# Substitutions in a minibinder against an ESX-1 secretion-associated protein

The target was an ESX-1 secretion-associated protein from Mycetocola.

Target sequence: MSDKIALDMSMLRAHASRIDQVASDVGEAAAAARSMNVAGGAFGLMCSFLVPPALVAVTSMERMLSASQRAIEHTATQLREIADEAEQREEDNIALIRELERGLPR

Starting binder sequence: AIAAAAASDDDDDDDTTKKLIRAIQKVKKALPQLEDALDTDEDIVSEIKKSKGDDDDDDDRLEKEVRRLKKIIVNLKIIIIILAILL

Co-folded model of the target and the binder:
């Protein structure tokens, strides 16, 4: 298996940072959806029957974008946690090897 | 490209329509990035399972979040289509 995205701590943290950028873009889209006033004038008098379905669609989009933002932020947190655990394991292994080397001085 | 469509919508509801189009464009830009990030997350979960087997909570939690996000992305694509029709 020649997988270049293997569990390297720096790759995990870089991907978590990329996920933070994606979360920011999703948050901007959610804010744009929140700032709209569909009832306030997007449709003229002749098209006012489109206001209720358009309002439902925009509200659903905002809710889903906000949920996506929270969920992808959770994955970034989980990836950083995985990287921190791997780093701690590596430090513990190095310390253990040093203790074993001292116990076997030949 | 689409200059003829712009000529029929001058000024009247321009701010609100521009905001809706802008929001749709931001979602269309963000969705591929979100999908790409999820593909990478799936690869990471797969690598964790290979090295540890079905270990503990960490890969399960990440896998569940990825599945949830994929469902949300499908629904977002449907809503974008609905909004494009309403425009």
């Amino acid at each position: 298996m020649s997988d270049k995205i293997a569990l390297d701590m720096s790759m995990l943290r870089a991907h978590a940072s990329r996920i933070d950028q994606v979360a920011s873009d999703v948050g901007e889209a959610a804010a744009a959806a929140r700032s709209m006033n569909v009832a306030g004038g997007a449709f003229g008098l002749m098209c006012s029957f489109l206001v209720p379905p358009a309002l439902v669609a925009v509200t659903s989009m905002e809710r889903m974008l906000s949920a996506s933002q929270r969920a992808i932020e959770h994955t970034a947190t989980q990836l950083r946690e995985i990287a921190d655990e791997a780093e701690q394991r590596e430090e513990d292994n190095i310390a253990l090897i040093r203790e074993l080397e001292r116990g076997l001085p030949r | 490209a689409i200059a003829a469509a712009a000529a029929s919508d001058d000024d009247d509801d321009d701010d609100t329509t521009k905001k809706l189009i802008r929001a749709i464009q931001k979602v269309k830009k963000a969705l591929p990035q979100l999908e790409d990030a999820l593909d990478t997350d799936e690869d990471i979960v797969s690598e964790i399972k290979k090295s540890k087997g079905d270990d503990d909570d960490d890969d399960d939690r990440l896998e569940k979040e990825v599945r949830r996000l994929k469902k949300i992305i499908v629904n977002l694509k449907i809503i974008i289509i609905i909004l494009a029709i309403l425009l």

All structures and outcomes described here were computed, and none was measured in an experiment.

## 1. D41Q+L86Y

D41Q+L86Y ranked worse than the starting design, which therefore remained the template, the best design so far. Binder Asp41 had hydrogen-bonded to target His15, whereas glutamine lay against target Thr75, and the backbone of binder Ala37 also lost its bond to His15. At binder position 86, tyrosine traded target Ala54 for Pro53. The lost hydrogen bonds were a plausible cause, though the two substitutions were not separated.

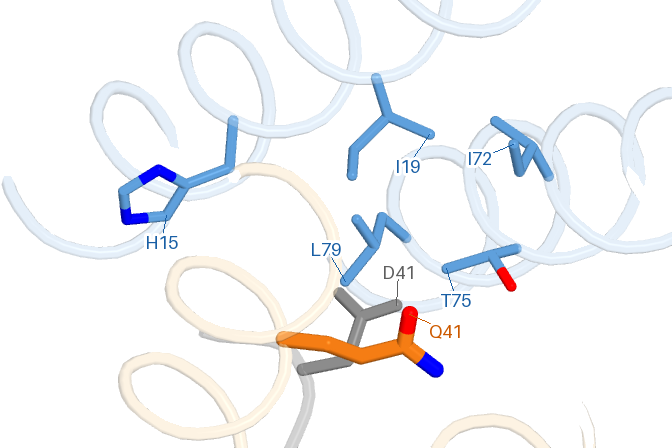
D41Q, with the old side chain in gray, the new one in orange, and target residues including His15 and Thr75 in blue. The close-ups each come from a single predicted structure, whose polar contacts are dashed; a bond that most other predictions lack is treated as absent in the text.

## 2. T16S+R61K

T16S+R61K left the ranking essentially unchanged, and the template stood. Both binder substitutions were conservative: serine met target Ala42 as threonine had, and lysine, like arginine, only grazed target Gln78. Neither the threonine methyl nor the arginine guanidinium group appeared to contribute much here.

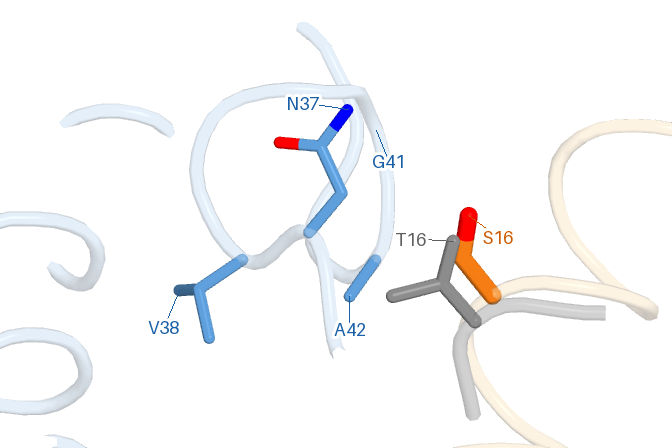
T16S beside target Asn37, Val38, Gly41 and Ala42.

## 3. L69Y+L86V

L69Y+L86V brought a predicted loss and was dropped. Binder Leu69 had nestled against target Ser68, Ala71 and Ile72, while tyrosine reached Ile19 and Thr75 instead, in a shifted pose. Binder Val86 made no lasting contact where leucine had met target Ala54. The ring may have been too bulky for its site, the valine too short, or both.

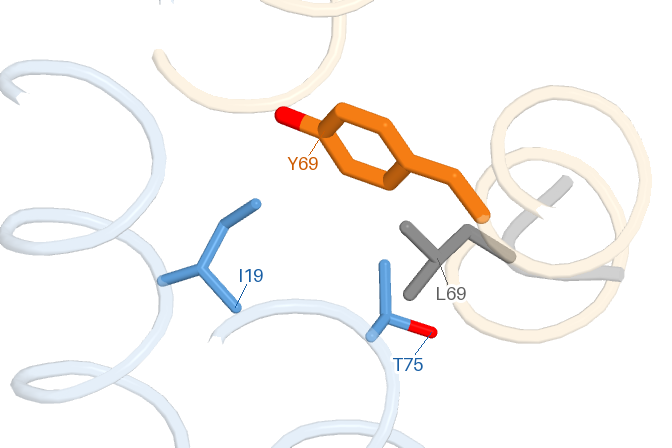
L69Y with target Ile19 and Thr75, the old binder superimposed on the new pose.

## 4. D13L+A37Q

The D13L+A37Q mutant ranked worse and was not kept. Binder Leu13 touched target Ala42 just as aspartate had. Binder Ala37 had offered target His15 a backbone hydrogen bond; glutamine also bonded to His15 and added packing against it and Ile19. These contacts did not explain the loss.

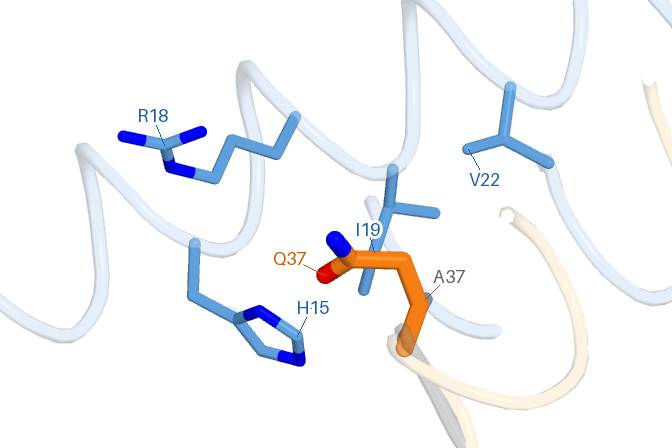
A37Q among target His15, Arg18, Ile19 and Val22.

## 5. A23L+I79V

A23L+I79V gave a predicted gain and became the template. Binder Ala23 had reached only target Ala32, but leucine extended to Ala33 and Met61 as well. Binder Val79 gave up target Ser60 while retaining Ala57, Met61 and Met64. Burying more nonpolar surface with the leucine was a likely benefit, although neither substitution was tested alone.

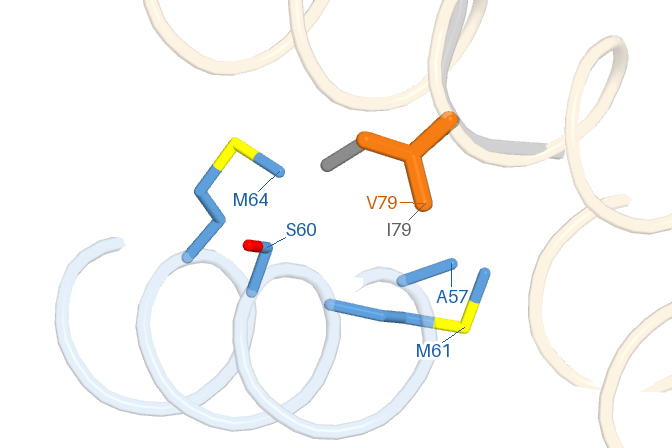
I79V facing target Ala57, Ser60, Met61 and Met64.

## 6. E65I+L86M

With E65I+L86M the design ranked worse, so the template was retained. Binder Glu65 had hydrogen-bonded to target His74, a bond that isoleucine could not make as it settled against Thr75 and Leu79. Binder position 86 moved from target Pro53 and Ala54 to Ala57, Val58 and Met61. The pose shifted, and binder Leu23 and Val27 both lost target Met61, which may have outweighed the new packing.

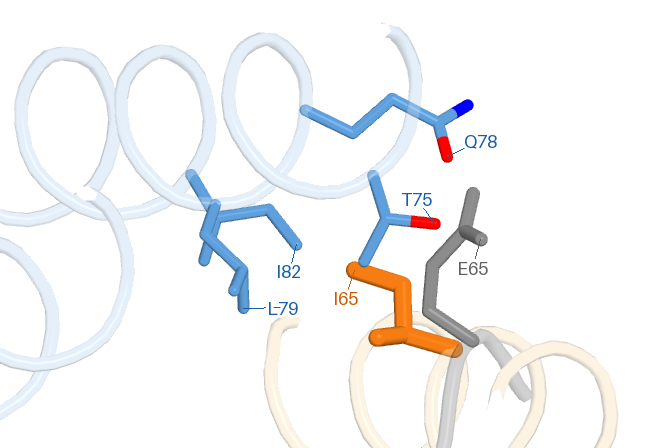
E65I near target Thr75, Gln78, Leu79 and Ile82, with the old binder overlaid on the new pose.

## 7. T16F+A37E+N75T+L83A

T16F+A37E+N75T+L83A ranked better, and all four substitutions entered the template. Binder Thr16 had touched only target Ala42, whereas phenylalanine also covered the hydrophobic Met36, Phe43 and Val58. In place of alanine's backbone bond, binder Glu37 hydrogen-bonded to target His15, lay against Ile19 and formed a salt bridge with Arg18.

Binder Thr75 kept the contact with target Met64, Ala83 largely withdrew from target Ala57 and Met61, and the pose shifted. The aromatic packing and the new charge pair were the likeliest sources of the gain, but their shares could not be assigned.

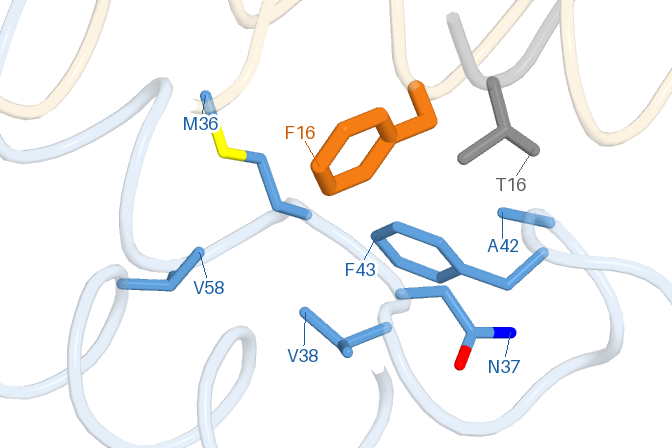
T16F with target residues including Met36, Ala42, Phe43 and Val58.

## 8. D12T+R68T

D12T+R68T made no appreciable difference and was set aside. Binder Thr12 sat more closely against target Gly41 and Ala42 than aspartate had, while shortening binder Arg68 nearly removed its contact with target Ala71. The two effects may have cancelled, or both may have been small.

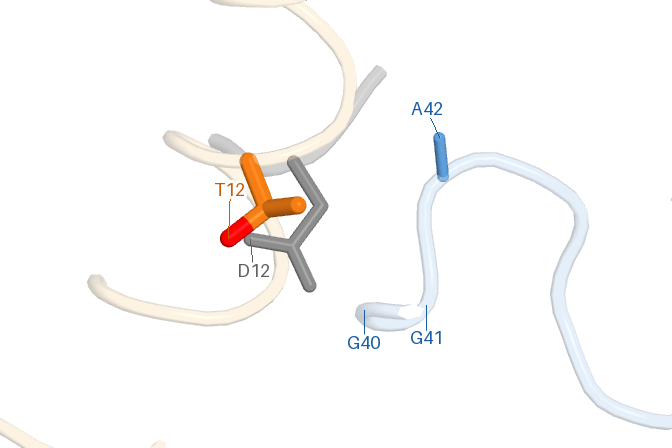
D12T next to target Gly40, Gly41 and Ala42.

## 9. K26Q+E37Q

A large predicted loss followed K26Q+E37Q, which was discarded. Binder Lys26 had formed a salt bridge with target Glu28, and binder Glu37 with target Arg18. The neutral glutamines kept some packing but lost both bridges and the hydrogen bond from position 37 to target His15, and the binder moved. Since glutamine is close to glutamate in size, the result suggested that charge mattered, at one or both positions.

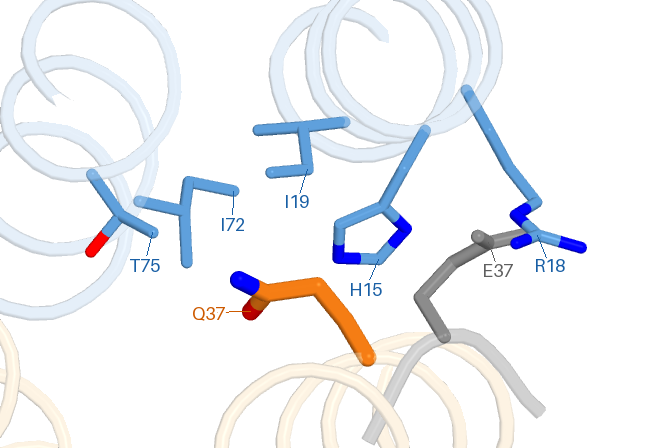
E37Q with target residues including His15, Arg18 and Ile19.

## 10. L34Y+E37Y

L34Y+E37Y ranked far worse than the template. Binder Tyr34 kept leucine's contact with target Val22 and added Ile72. Binder Tyr37 still lay against target His15 and Arg18 but had no charge to pair with the arginine. The salt bridge from binder Lys29 to target Asp25 also disappeared. Aromatic bulk seemed a poor replacement for these charge pairs.

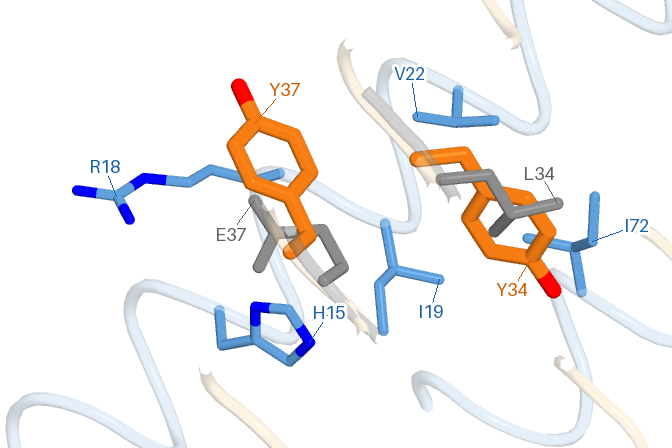
L34Y+E37Y against target His15, Arg18, Ile19, Val22 and Ile72.

## 11. E47R+D55E

The ranking held level with E47R+D55E, and neither substitution was adopted. Binder Glu47 had rested against target Lys4, while arginine only brushed Asp8. Binder position 55, in a loop, had no consistent partner with either acid. Both sites appeared peripheral, even to the point of tolerating a charge reversal at 47.

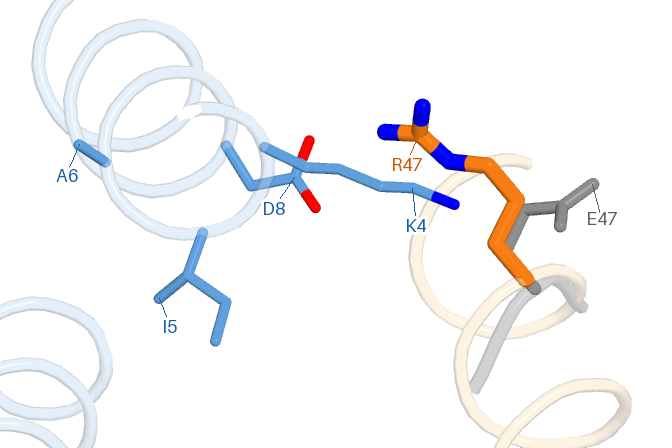
E47R near target Lys4, Ile5, Ala6 and Asp8.

## 12. D58Q+E65D

D58Q+E65D produced a large predicted loss and was rejected. Binder Gln58 replaced an unfavorable approach to target Glu85 with a hydrogen bond, but gave up aspartate's salt bridge to Arg89. Binder Asp65 still bonded to target His74, yet lost glutamate's contacts with Thr75 and Gln78. The pose also changed. Either the missing charge or the shorter reach could have been responsible.

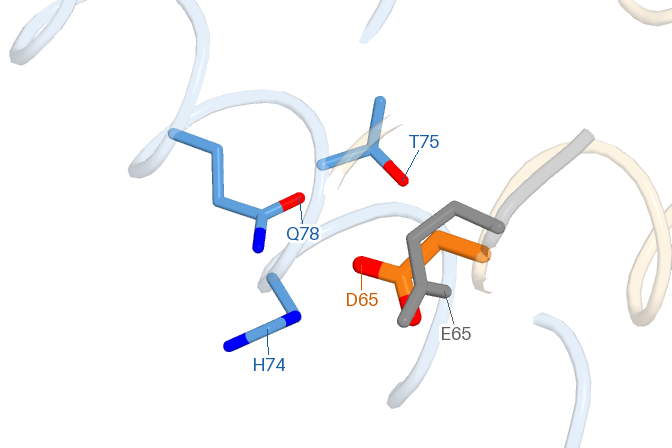
E65D with target His74, Thr75 and Gln78, the old binder aligned onto the new pose.

## 13. K19M+E47A+E65D+A83E

The K19M+E47A+E65D+A83E mutant ranked far worse, leaving the template in place. Binder Met19 could not reproduce lysine's hydrogen bond to the backbone of target Ser35, and Ala47 lost target Lys4. Binder Asp65 no longer hydrogen-bonded to target His74 or Thr75, while Glu83 put a charge against the nonpolar target Met61. Aspartate at 65 had now featured in two large losses, which cast suspicion on it without isolating it.

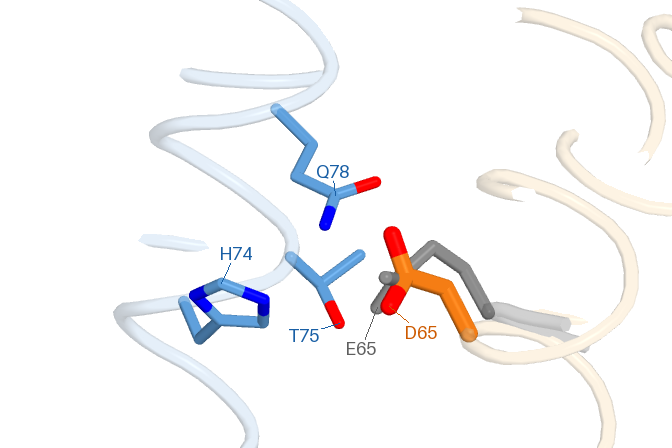
E65D beside target His74, Thr75 and Gln78.

## 14. D13N+L34F

D13N+L34F came with a large predicted loss and was not carried forward. Binder position 13 stayed at the fringe of target Ala42. Binder Phe34 added target Ile72 to leucine's contact with Val22, but farther along the helix Leu23 lost target Met36 and Met61. Together with the tyrosine mutant, this suggested that a ring at 34 disturbed the fit elsewhere.

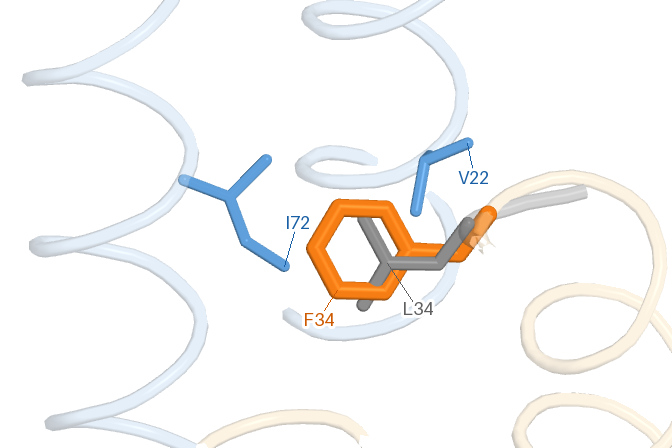
L34F with target Val22 and Ile72.

## 15. E65I+L86M

E65I+L86M, applied to the current template, ranked better and was adopted. Binder Ile65 exchanged glutamate's hydrogen bonds to target His74 and Thr75 for packing against Thr75 and Leu79, while binder Arg68 gained bonds to target Thr75 and Gln78. Binder Met86 met target Ala57 and Val58, where leucine had met Ala54 and Ala57.

The same pair had ranked worse in mutant 6, so its effect depended on the four substitutions adopted in between. This time the pose held, perhaps allowing the new packing at less cost to the rest of the interface.

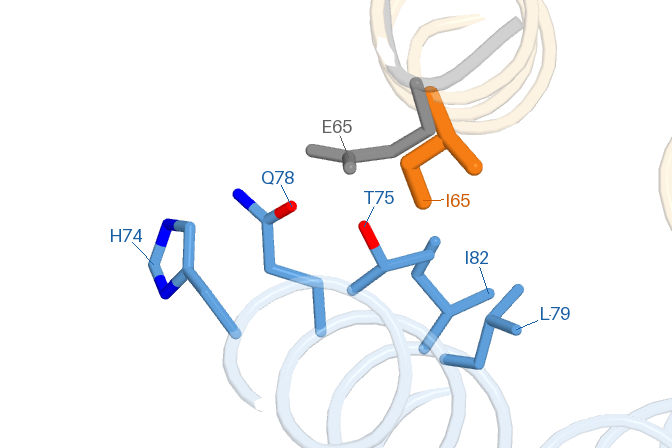
E65I among target His74, Thr75, Gln78, Leu79 and Ile82.

## 16. D13E+D58E+R61A+I82L

D13E+D58E+R61A+I82L ranked about even with the new template and did not replace it. Binder Glu58 preserved the salt bridge to target Arg89, and Glu13 remained marginal. Binder Ala61 lost arginine's bridge to target Glu85, while binder Leu82 kept target Met61 but not Ala57. The bridge from position 61 thus appeared dispensable, unless another substitution compensated.

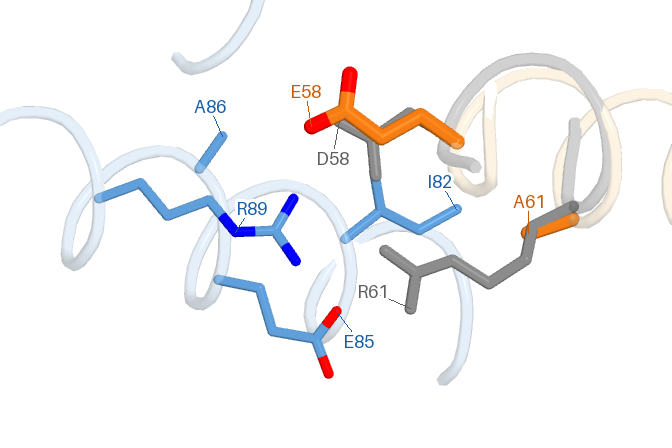
D58E+R61A facing target Ile82, Glu85, Ala86 and Arg89.

## 17. D13L+Q33E+E47S+E63Q

Neither a gain nor a loss was predicted for D13L+Q33E+E47S+E63Q, so the template stayed. Binder Glu33 brought a like charge near target Asp25, whereas Ser47 removed one near target Asp8, possibly an even trade. Binder Leu13 lost aspartate's faint contacts with target Ala42 and Phe43, and binder position 63 had no stable contact before or after.

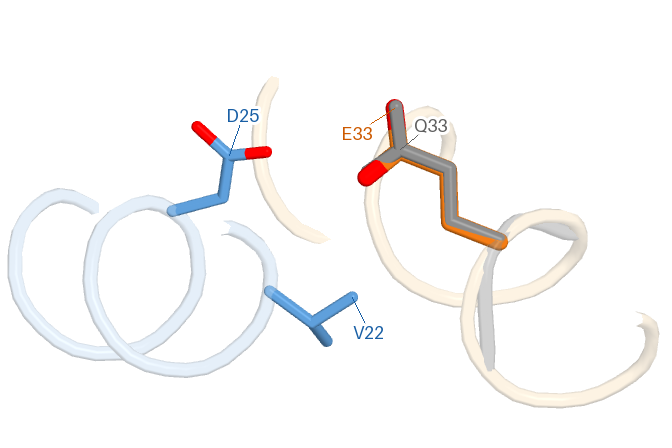
Q33E near target Val22 and Asp25.

## 18. D12K+K19R

D12K+K19R was effectively a tie and was not retained. Binder Lys12 leaned against target Gly41 and Ala42, in a loop that aspartate had only skimmed. Binder Arg19, like lysine, hydrogen-bonded to target Ser35 and lay along Ser35 and Met36. Either long, basic side chain seemed able to fill that role.

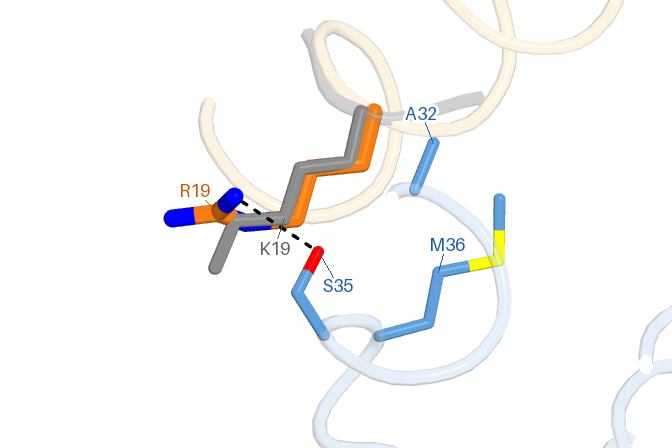
K19R alongside target Ala32, Ser35 and Met36.

## 19. D13L+Q33K

D13L+Q33K ranked about the same, and the template was unchanged. Binder Leu13 hardly reached target Ala42. Binder Lys33 turned glutamine's glancing contacts into packing with target Val22 and a salt bridge to Asp25, while binder Leu23 lost target Met36. That loss may have offset the bridge, or the bridge may have been worth little, as charge pairs exposed to water often are.

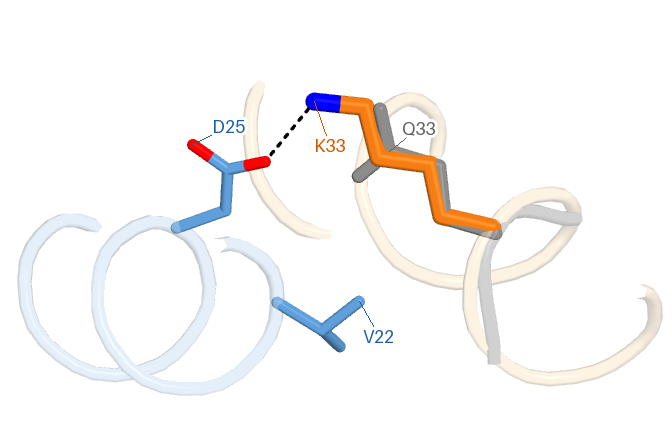
Q33K beside target Val22 and Asp25.

## The best design and what the target favored

The best design was mutant 15, which carried T16F+A23L+A37E+E65I+N75T+I79V+L83A+L86M. It ranked far better than the start, and its interface was predicted with confidence.

Final binder sequence: AIAAAAASDDDDDDDFTKKLIRLIQKVKKALPQLEDELDTDEDIVSEIKKSKGDDDDDDDRLEKIVRRLKKIIVTLKIVIIIAAIML

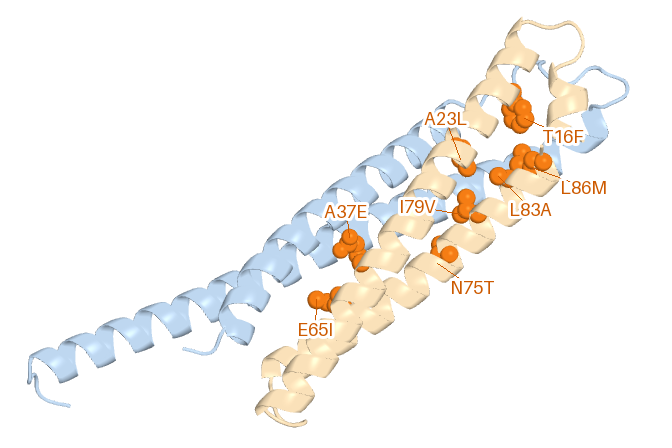
The whole final complex, with the target in pale blue, the binder in pale orange and side chains that differ from the start as orange spheres.

The predictions favored hydrophobic side chains over the target's methionine-rich surface. Binder Phe16 and Leu20 covered target Met36, Leu23 spanned Met36, Met61 and Leu65, and Val79 met Met61, Met64 and Leu65. Binder Met86 against target Ala57 and Val58, paired with Ile65 against Thr75 and Leu79, was favored only after T16F+A37E+N75T+L83A was in place.

Around this packing, they favored complementary polar groups on the binder: glutamate at 37 for target His15 and Arg18, aspartate at 41 for His15, lysine at 26 for Glu28, an acid at 58 for Arg89, and lysine or arginine at 19 for Ser35. Binder positions 12, 13, 33 and 47 tolerated varied side chains.

Because substitutions always came in groups, the preferences at individual positions remained inferences. With that caution, the predictions favored avoiding aromatic rings at binder positions 34, 37 and 69, aspartate at 65, and the removal of charge at 26, 37 or 58.